Side-chain changes in a minibinder against a CopY family transcriptional regulator

The site on this bacterial CopY family transcriptional regulator poses a mixed chemical problem. Its helices and loops present leucine, methionine and aromatic side chains alongside arginines and aspartates, so a binder must cover nonpolar surface while accommodating nearby charges. The starting binder, a 64-residue minibinder, met the site mainly through its second and third helices. All structures and binding outcomes described here were computed, not measured.

Target sequence: MAPPPTLARREREILDILYRRGRATAAEVMEELGSDRSYSTVRAQLRVLEQKGHVRHQVDGTRYVYLPAVPRHAARRSALRHMVETFFDGSREQVVAALLGDAASLSDEELDRIAQLVDKAREEGR

Starting binder sequence: DDDAEEAEDDELFARLSRIETDDPDLRYLADFARSLYYSRESRSEFRLFARLTLILVRRQRARQ

Backbone model:
């Protein structure tokens, strides 16, 4: 699988707005971007983000409300594999070591959270 | 309890949102982790991805 595509600057600007607000109409996105981008341009860019899987919409009365897309399980596994391959030499042991080794710089609360994540991964992963 | 966990998730999300990097792979991972935040069903995956991404960003900054 090829590495994930880079977002164009204008596409990233819209996605960042959606991340900050949680949800927005195209008009609300246009308002945050300023008056130099037309409604039709914003809608086209939202459509591109949907096609790339970064954004979804819901119908709210007579208009769409846009939200960040939640990745499907297959995409989550692919992203994890990508991370492991790219940054951890394909080694799950290095991933675990990174989580545990970084523990020396973490608070007690953060250490508890990492332990919980490891426990959940073991239960779900067999 | 639930308020404390919610605050910790919100802080992880905020840390991810503040990442500044030229590495397209790290940008992808940060964006991917943030997308998981919006589903309660994916919170364990959110936390795993977020912490690993922040570790990698810290490692990148330490090399600079």
């Amino acid at each position: 699988m090829a590495p994930p595509p880079t977002l164009a600057r204008r596409e990233r600007e819209i996605l960042d707005i959606l991340y900050r607000r949680g949800r927005a109409t195209a008009a609300e996105v246009m308002e945050e971007l300023g008056s130099d981008r037309s409604y039709s341009t914003v809608r086209a860019q939202l459509r591109v983000l949907e096609q790339k899987g970064h954004v979804r919409h819901q119908v709210d009365g007579t208009r769409y409300v846009y939200l960040p897309a939640v990745p499907r399980h297959a995409a989550r596994r692919s992203a994890l594999r990508h991370m492991v391959e790219t940054f951890f030499d394909g080694s799950r042991e290095q991933v675990v070591a990174a989580l545990l080794g970084d523990a020396a710089s973490l608070s007690d609360e953060e250490l508890d959270r990492i332990a919980q994540l490891v426990d959940k991964a073991r239960e779900e992963g067999r | 309890d639930d308020d404390a966990e919610e605050a910790e998730d919100d802080e992880l999300f905020a840390r991810l949102s503040r990442i500044e990097t030229d590495d397209p792979d790290l940008r992808y991972l940060a964006d991917f982790a943030r997308s998981l935040y919006y589903s309660r069903e994916s919170r364990s995956e959110f936390r795993l991805f977020a912490r690993l991404t922040l570790i990698l960003v810290r490692r990148q900054r330490a090399r600079q």

Each design was made from, and compared with, the best sequence up to that point, called the parent sequence. All changes were in the binder.

The first design carried E5D in helix 1, where the glutamate only grazed target R113. The sequence containing E5D was predicted to bind about as tightly as the parent sequence and was not kept. The aspartate made no lasting contact, and a new hydrogen bond from binder R51 to the backbone of target S105 brought no evident benefit.

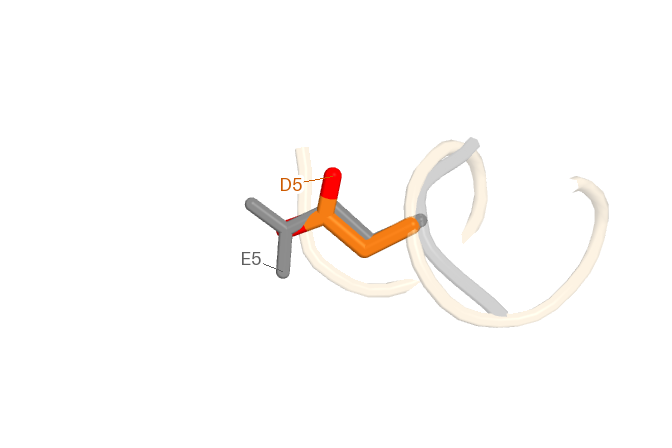
E5D with the old binder laid onto the new pose, the old side chain gray and the new one orange; target residues, blue in these close-ups, are too distant to appear here. Throughout, dashed lines are the polar contacts of just the one model drawn; the text goes by what most predictions agree on, which may be fewer bonds.

The next design combined S42W, S44N, R47W and F49Q. Binder F49 lay against target A79, L80 and M83, S42 brushed target V70 and R76, S44 brushed target L117, and R47 had no steady partner. Together, the changes pushed predicted binding sharply downward and were discarded. No reliable complex emerged. Putting a polar amide on a nonpolar patch at position 49 was a plausible cause, though it was not tested alone.

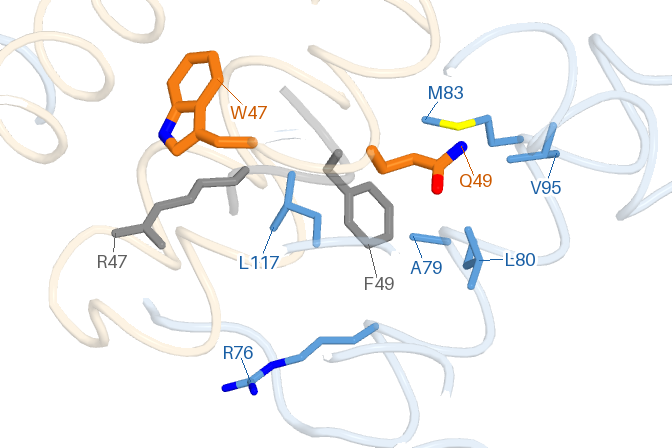
F49Q and R47W near target R76, A79, L80, M83, V95 and L117, with the variant laid onto the earlier pose.

D23N, Y28P, F32L and L56R followed. Binder D23 skimmed target F87, Y28 touched target P4 and A79, F32 covered target P71, A75, R76 and A79, and L56 met target F87 and F88. When these were introduced, modelled binding weakened greatly, and the parent sequence stood. The binder could not be placed with confidence. A proline within helix 2, a smaller side chain at 32 or a charge against the phenylalanines could each have contributed.

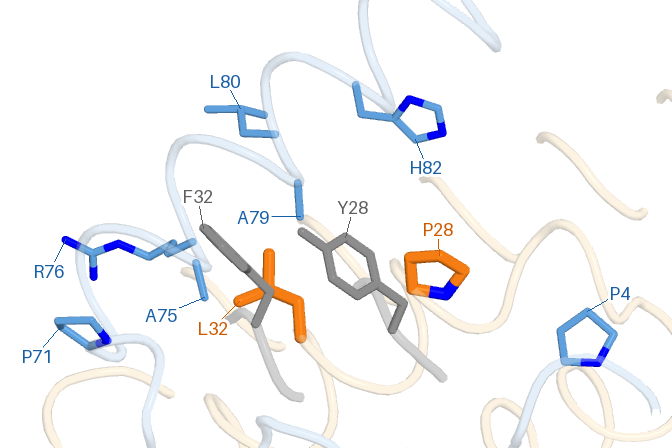
F32L and Y28P with target P4, P71, A75, R76, A79, L80 and H82.

E8D shortened a helix 1 residue that had no steady target contact. The change disfavored predicted binding and was dropped. D8 likewise had no partner, while elsewhere binder S44 gained contact with target E109, binder D31 lost its salt bridge to target R12, and binder Y38 left target G22. The effect seemed indirect, and the contacts did not reveal its origin.

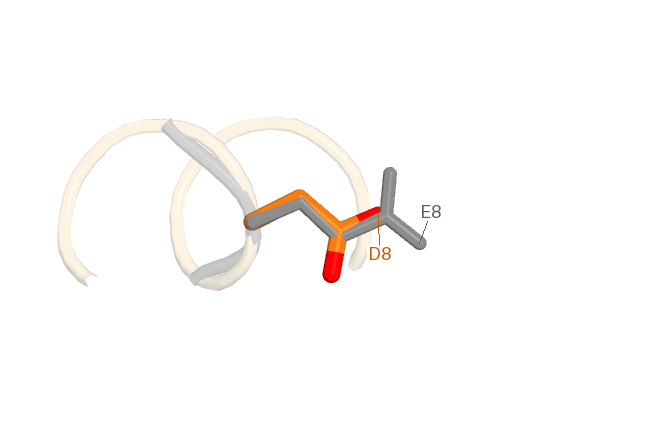
E8D with the old binder laid onto the new pose and no target residue near enough to draw.

L52F altered a helix 3 leucine nestled among target M83, F88, V95 and L99. This sequence was predicted to bind more loosely and was set aside. The phenylalanine reached the same residues, suggesting that the pocket suited the size and shape of leucine better than a rigid ring.

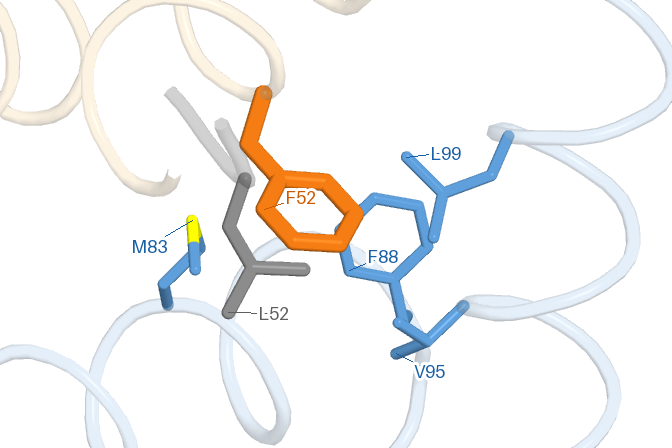
L52F among target M83, F88, V95 and L99.

L52Y placed tyrosine in the same nonpolar pocket. It drove computed binding steeply downward, so leucine remained. The complex no longer had a dependable arrangement. Tyrosine probably added the cost of burying a hydroxyl group to the awkward fit of a ring.

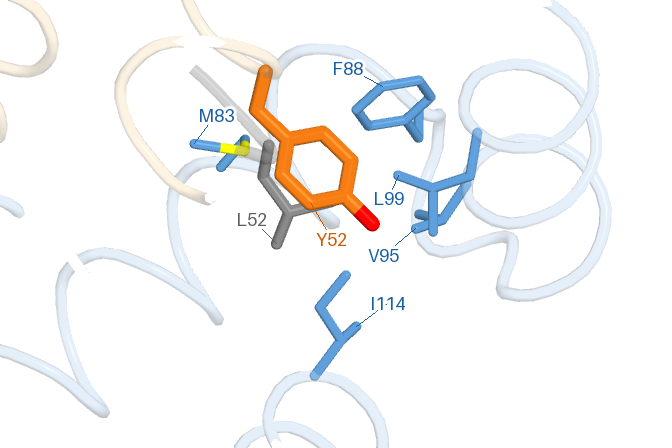
L52Y with target M83, F88, V95, L99 and I114.

L29D replaced a helix 2 leucine resting on target M83 and F87. With it introduced, predicted binding became far weaker, and the change was rejected. No trustworthy binding geometry was found, probably because a carboxylate would have to shed water against these nonpolar residues without a compensating partner.

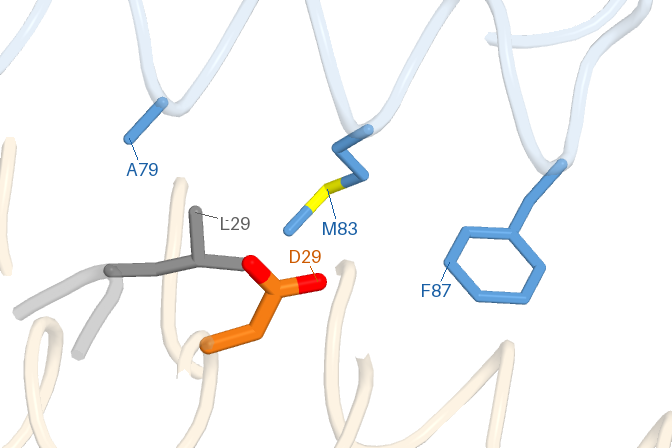
L29D beside target A79, M83 and F87.

Another design combined F13M, Y28E, D31Y and S42A. Binder F13 touched target Y19, Y28 touched target P4 and A79, and S42 brushed target V70 and R76. Binder D31 formed a salt bridge with target R12 and a hydrogen bond from its own backbone to target Y19. The combination favored predicted binding and became the parent sequence.

Y31 now lay against target L7, R12, L15, D16 and Y19, hydrogen-bonding to D16 and keeping the backbone bond. E28 touched target T6 and hydrogen-bonded to the backbone of target L7, M13 still met target Y19, and A42 grazed target R76. Binder E41 gained a hydrogen bond to target H73 and a salt bridge to target R76, although some contacts were lost, including the bond from binder D25 to target H82. Tyrosine appeared well suited to a patch offering both nonpolar surface and a hydrogen-bond acceptor, but no single change could be credited.

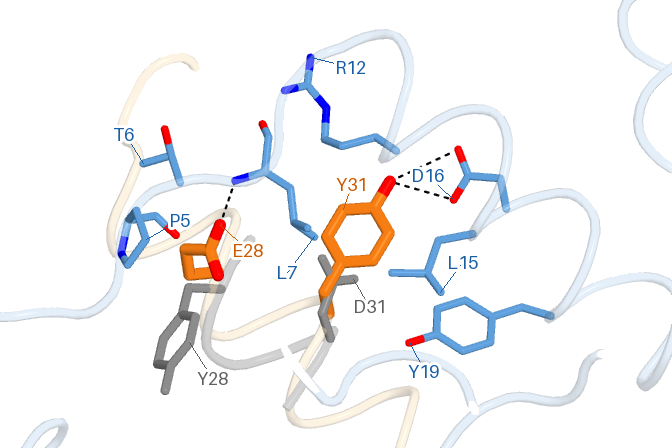
D31Y and Y28E with target P5, T6, L7, R12, L15, D16 and Y19.

E28W, Y38M, L52F and L56Y were then made together. Binder E28 engaged target T6 and L7, Y38 touched target Y19 and P68 and hydrogen-bonded to the Y19 backbone, L52 filled its pocket, and L56 met target F87 and F88. The resulting sequence was predicted to bind far more loosely and was abandoned. Its placement was uncertain. L52F had already been unfavorable alone, and removing the hydrogen-bonding groups of E28 and Y38 may have added to the cost.

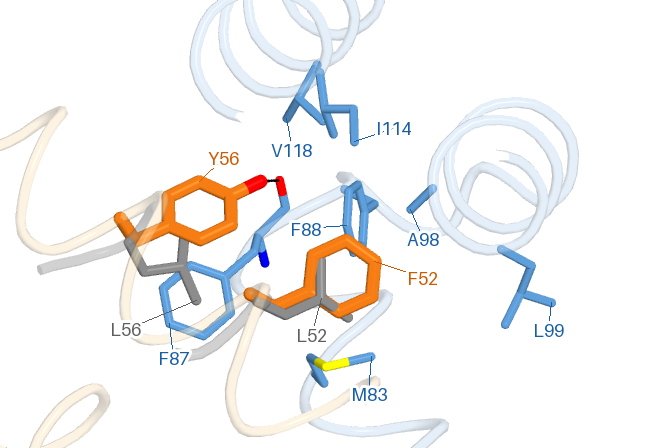
L52F and L56Y with target M83, F87, F88, A98, L99, I114 and V118.

R61A trimmed a residue near the end of helix 3 that had no persistent target contact. It moved predicted binding essentially nowhere, and the parent sequence was retained. Alanine also made no contact, consistent with a position outside the interface.

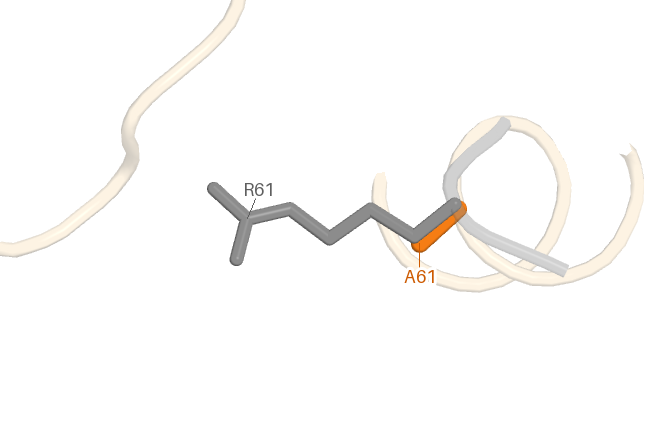
R61A, with no target residue close enough to be drawn.

A42G removed a methyl group that lightly touched target R76 from the loop between binder helices 2 and 3. Once it was introduced, modelled binding weakened, so alanine stayed. Glycine made no steady contact, and neighboring binder E41 lost its bonds to target H73 and R76. A more flexible loop may have held that glutamate less well.

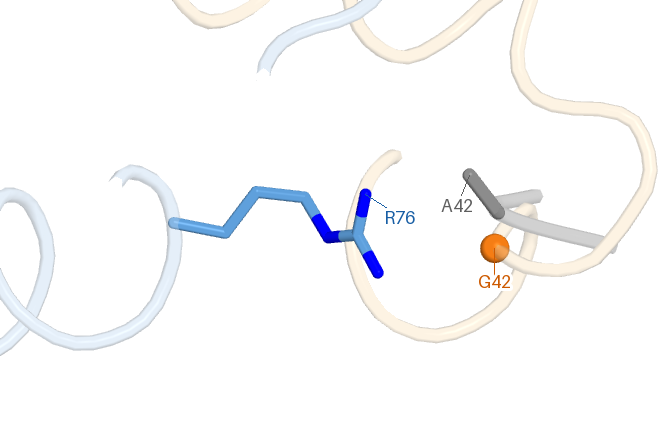
A42G next to target R76.

Y31W, S44A, R51K and L52I came next. Binder Y31 occupied the patch around target L15 and D16, S44 touched target R113, R51 touched target L106 and paired with target E110, and L52 sat in its pocket. The set disfavored computed binding and was not adopted. W31 kept the bond to target D16 but not the backbone bond to target Y19, A44 lost contact, K51 kept only the salt bridge, and I52 retained the leucine's neighbors. Binder E28 exchanged its bond to target L7 for a salt bridge with target R12. Several small losses may have accumulated, but their shares could not be separated.

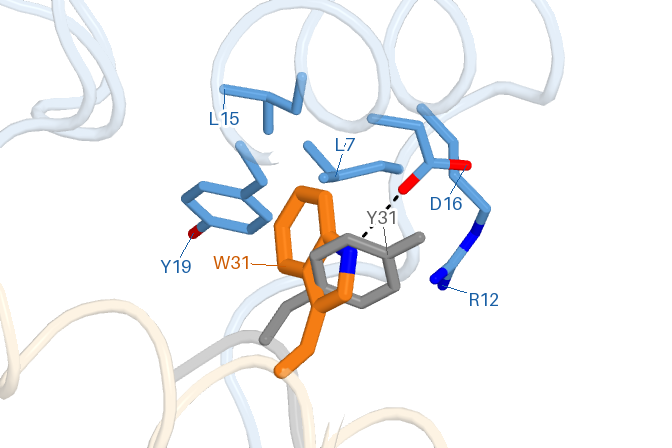
Y31W among target L7, R12, L15, D16 and Y19.

L48R changed a helix 3 leucine that leaned on target L99. The sequence containing it was predicted to bind much more loosely and was discarded. Arginine contacted target L117 instead, and binder E41 lost its bonds to target H73 and R76. The charged side chain was probably excluded from the nonpolar surface that leucine had covered.

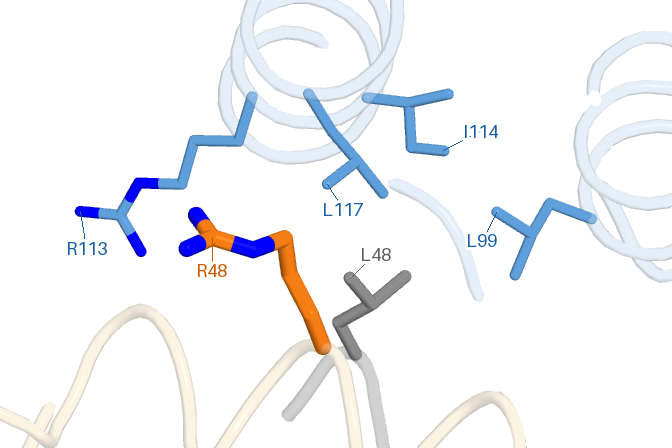
L48R with target L99, R113, I114 and L117.

S44R lengthened a residue at the start of helix 3 that touched target R113. It pushed predicted binding upward and was carried forward into a new parent sequence. R44 lay against target R113 despite their like charges. Arginine offers more contact surface and favors helices more than serine does, but the contacts did not establish why it helped.

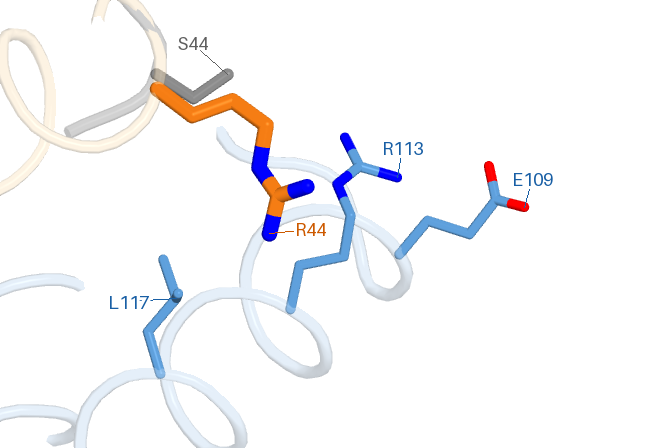
S44R with target E109, R113 and L117.

The following design carried E28D, L29R, S35G and F49D. Binder E28 engaged target T6 and L7, L29 touched target M83, S35 touched target P71, and F49 covered target A79, L80 and M83. With these introduced, predicted binding fell drastically, and none was kept. No credible complex was obtained. Charges at positions 29 and 49, both facing target M83, were likely culprits, although a glycine within helix 2 could also have mattered.

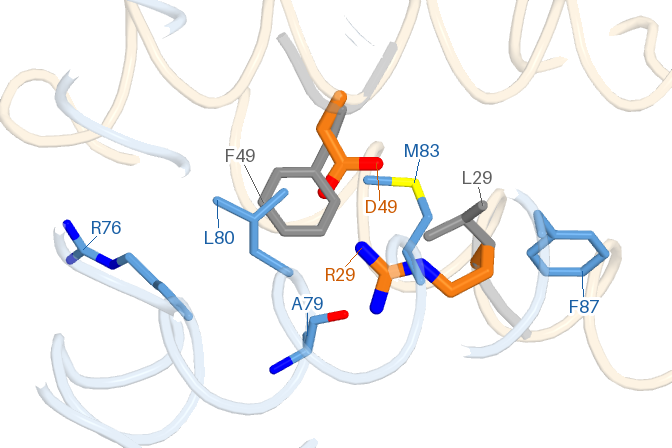
L29R and F49D near target R76, A79, L80, M83 and F87, with the variant laid onto the earlier pose.

R34W replaced a helix 2 arginine that paired with target D16 and rested on target Y19. The change strongly disfavored modelled binding and was rejected. Tryptophan touched target L15, L18, Y19 and P68 and hydrogen-bonded to the backbone of target G22. Binder R27 took over the pairing with target D16, while binder E28 lost its hold on target T6 and the L7 backbone. The new contacts apparently could not offset the lost R34 salt bridge and the surrounding rearrangement.

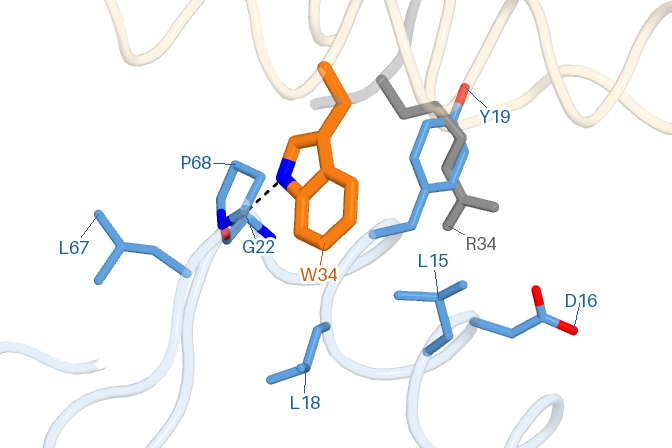
R34W with target L15, D16, L18, Y19, G22, L67 and P68.

R44E reversed the charge of the binder residue lying against target R113. This sequence was predicted to bind with roughly unchanged tightness, and arginine was retained. E44 only grazed target L117 and formed no salt bridge with target R113, while binder A42 settled against target R76. Neither charge nor contact with R113 therefore seemed decisive. A long, helix-compatible side chain may have been what arginine and glutamate both offered over serine.

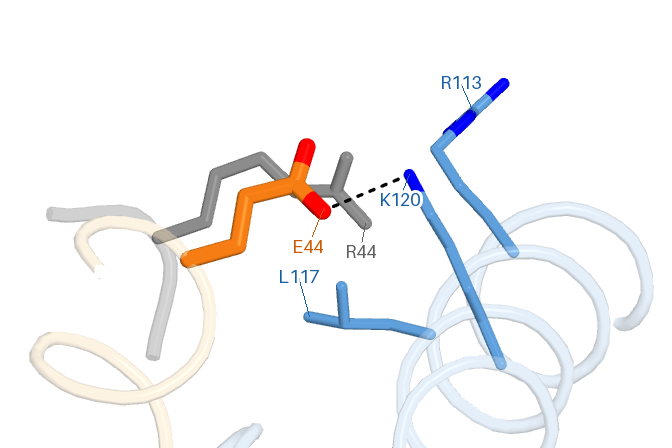
R44E with target R113, L117 and K120.

Y31D, A42S and R44S, all returns to starting residues, were combined with L56P. Binder Y31 filled the patch around target L15 and D16, A42 skimmed target V70 and R76, R44 met target R113, and L56 touched target M83, F87 and F88. Together they sent predicted binding far downward and were dropped. The binder's position could not be resolved. Besides undoing earlier changes, the design put a proline into helix 3, which may have distorted it.

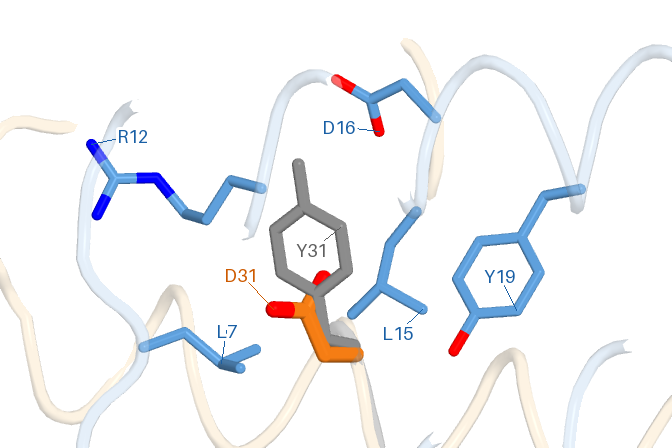
Y31D near target L7, R12, L15, D16 and Y19, with the variant laid onto the earlier pose.

L52Q put an amide in place of the leucine among target M83, F88, V95 and L99. When it was introduced, computed binding weakened severely, and the parent sequence stood. No convincing pose remained. Glutamine is close to leucine in size, so its polarity was the likely problem.

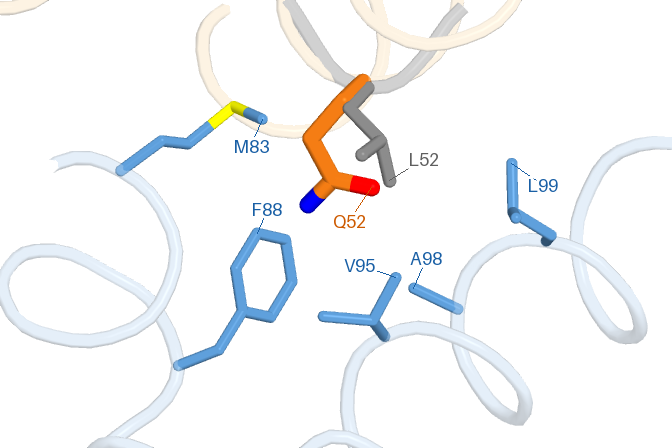
L52Q near target M83, F88, V95, A98 and L99, with the variant laid onto the earlier pose.

The best design overall carried F13M, Y28E, D31Y, S42A and S44R. It was predicted to bind far better than the starting binder, with a confidently modelled interface.

Final binder sequence: DDDAEEAEDDELMARLSRIETDDPDLRELAYFARSLYYSREARREFRLFARLTLILVRRQRARQ

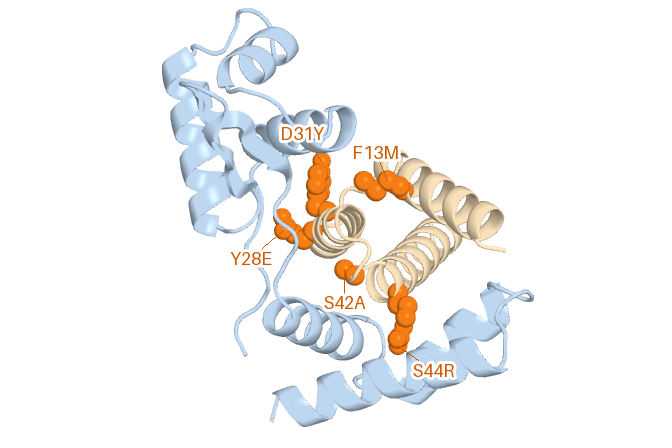
The final complex, with the target pale blue, the binder pale orange and side chains that differ from the start shown as orange spheres.

The predictions favored a nonpolar core of binder L29, L48, F49, L52 and L56 against the target surface around L80, M83, F87, F88 and L99. Leucine was preferred at 29, 48 and 52, whereas support for F49, L56 and the nearby F32 came only from their contacts and from combined changes. Around this core, the favored design used Y31 against target L15 and D16, E28 at the backbone of target L7, R34 paired with target D16, and Y38 against target Y19. Binder E41 and E45 paired with target R76, and binder R58 with target D102. Alanine was preferred to glycine at 42, and a long side chain of either charge served at 44. The predictions argued against charged or polar groups in the core, aromatic rings at 52, tryptophan at 34 and, less certainly, proline within the binding helices.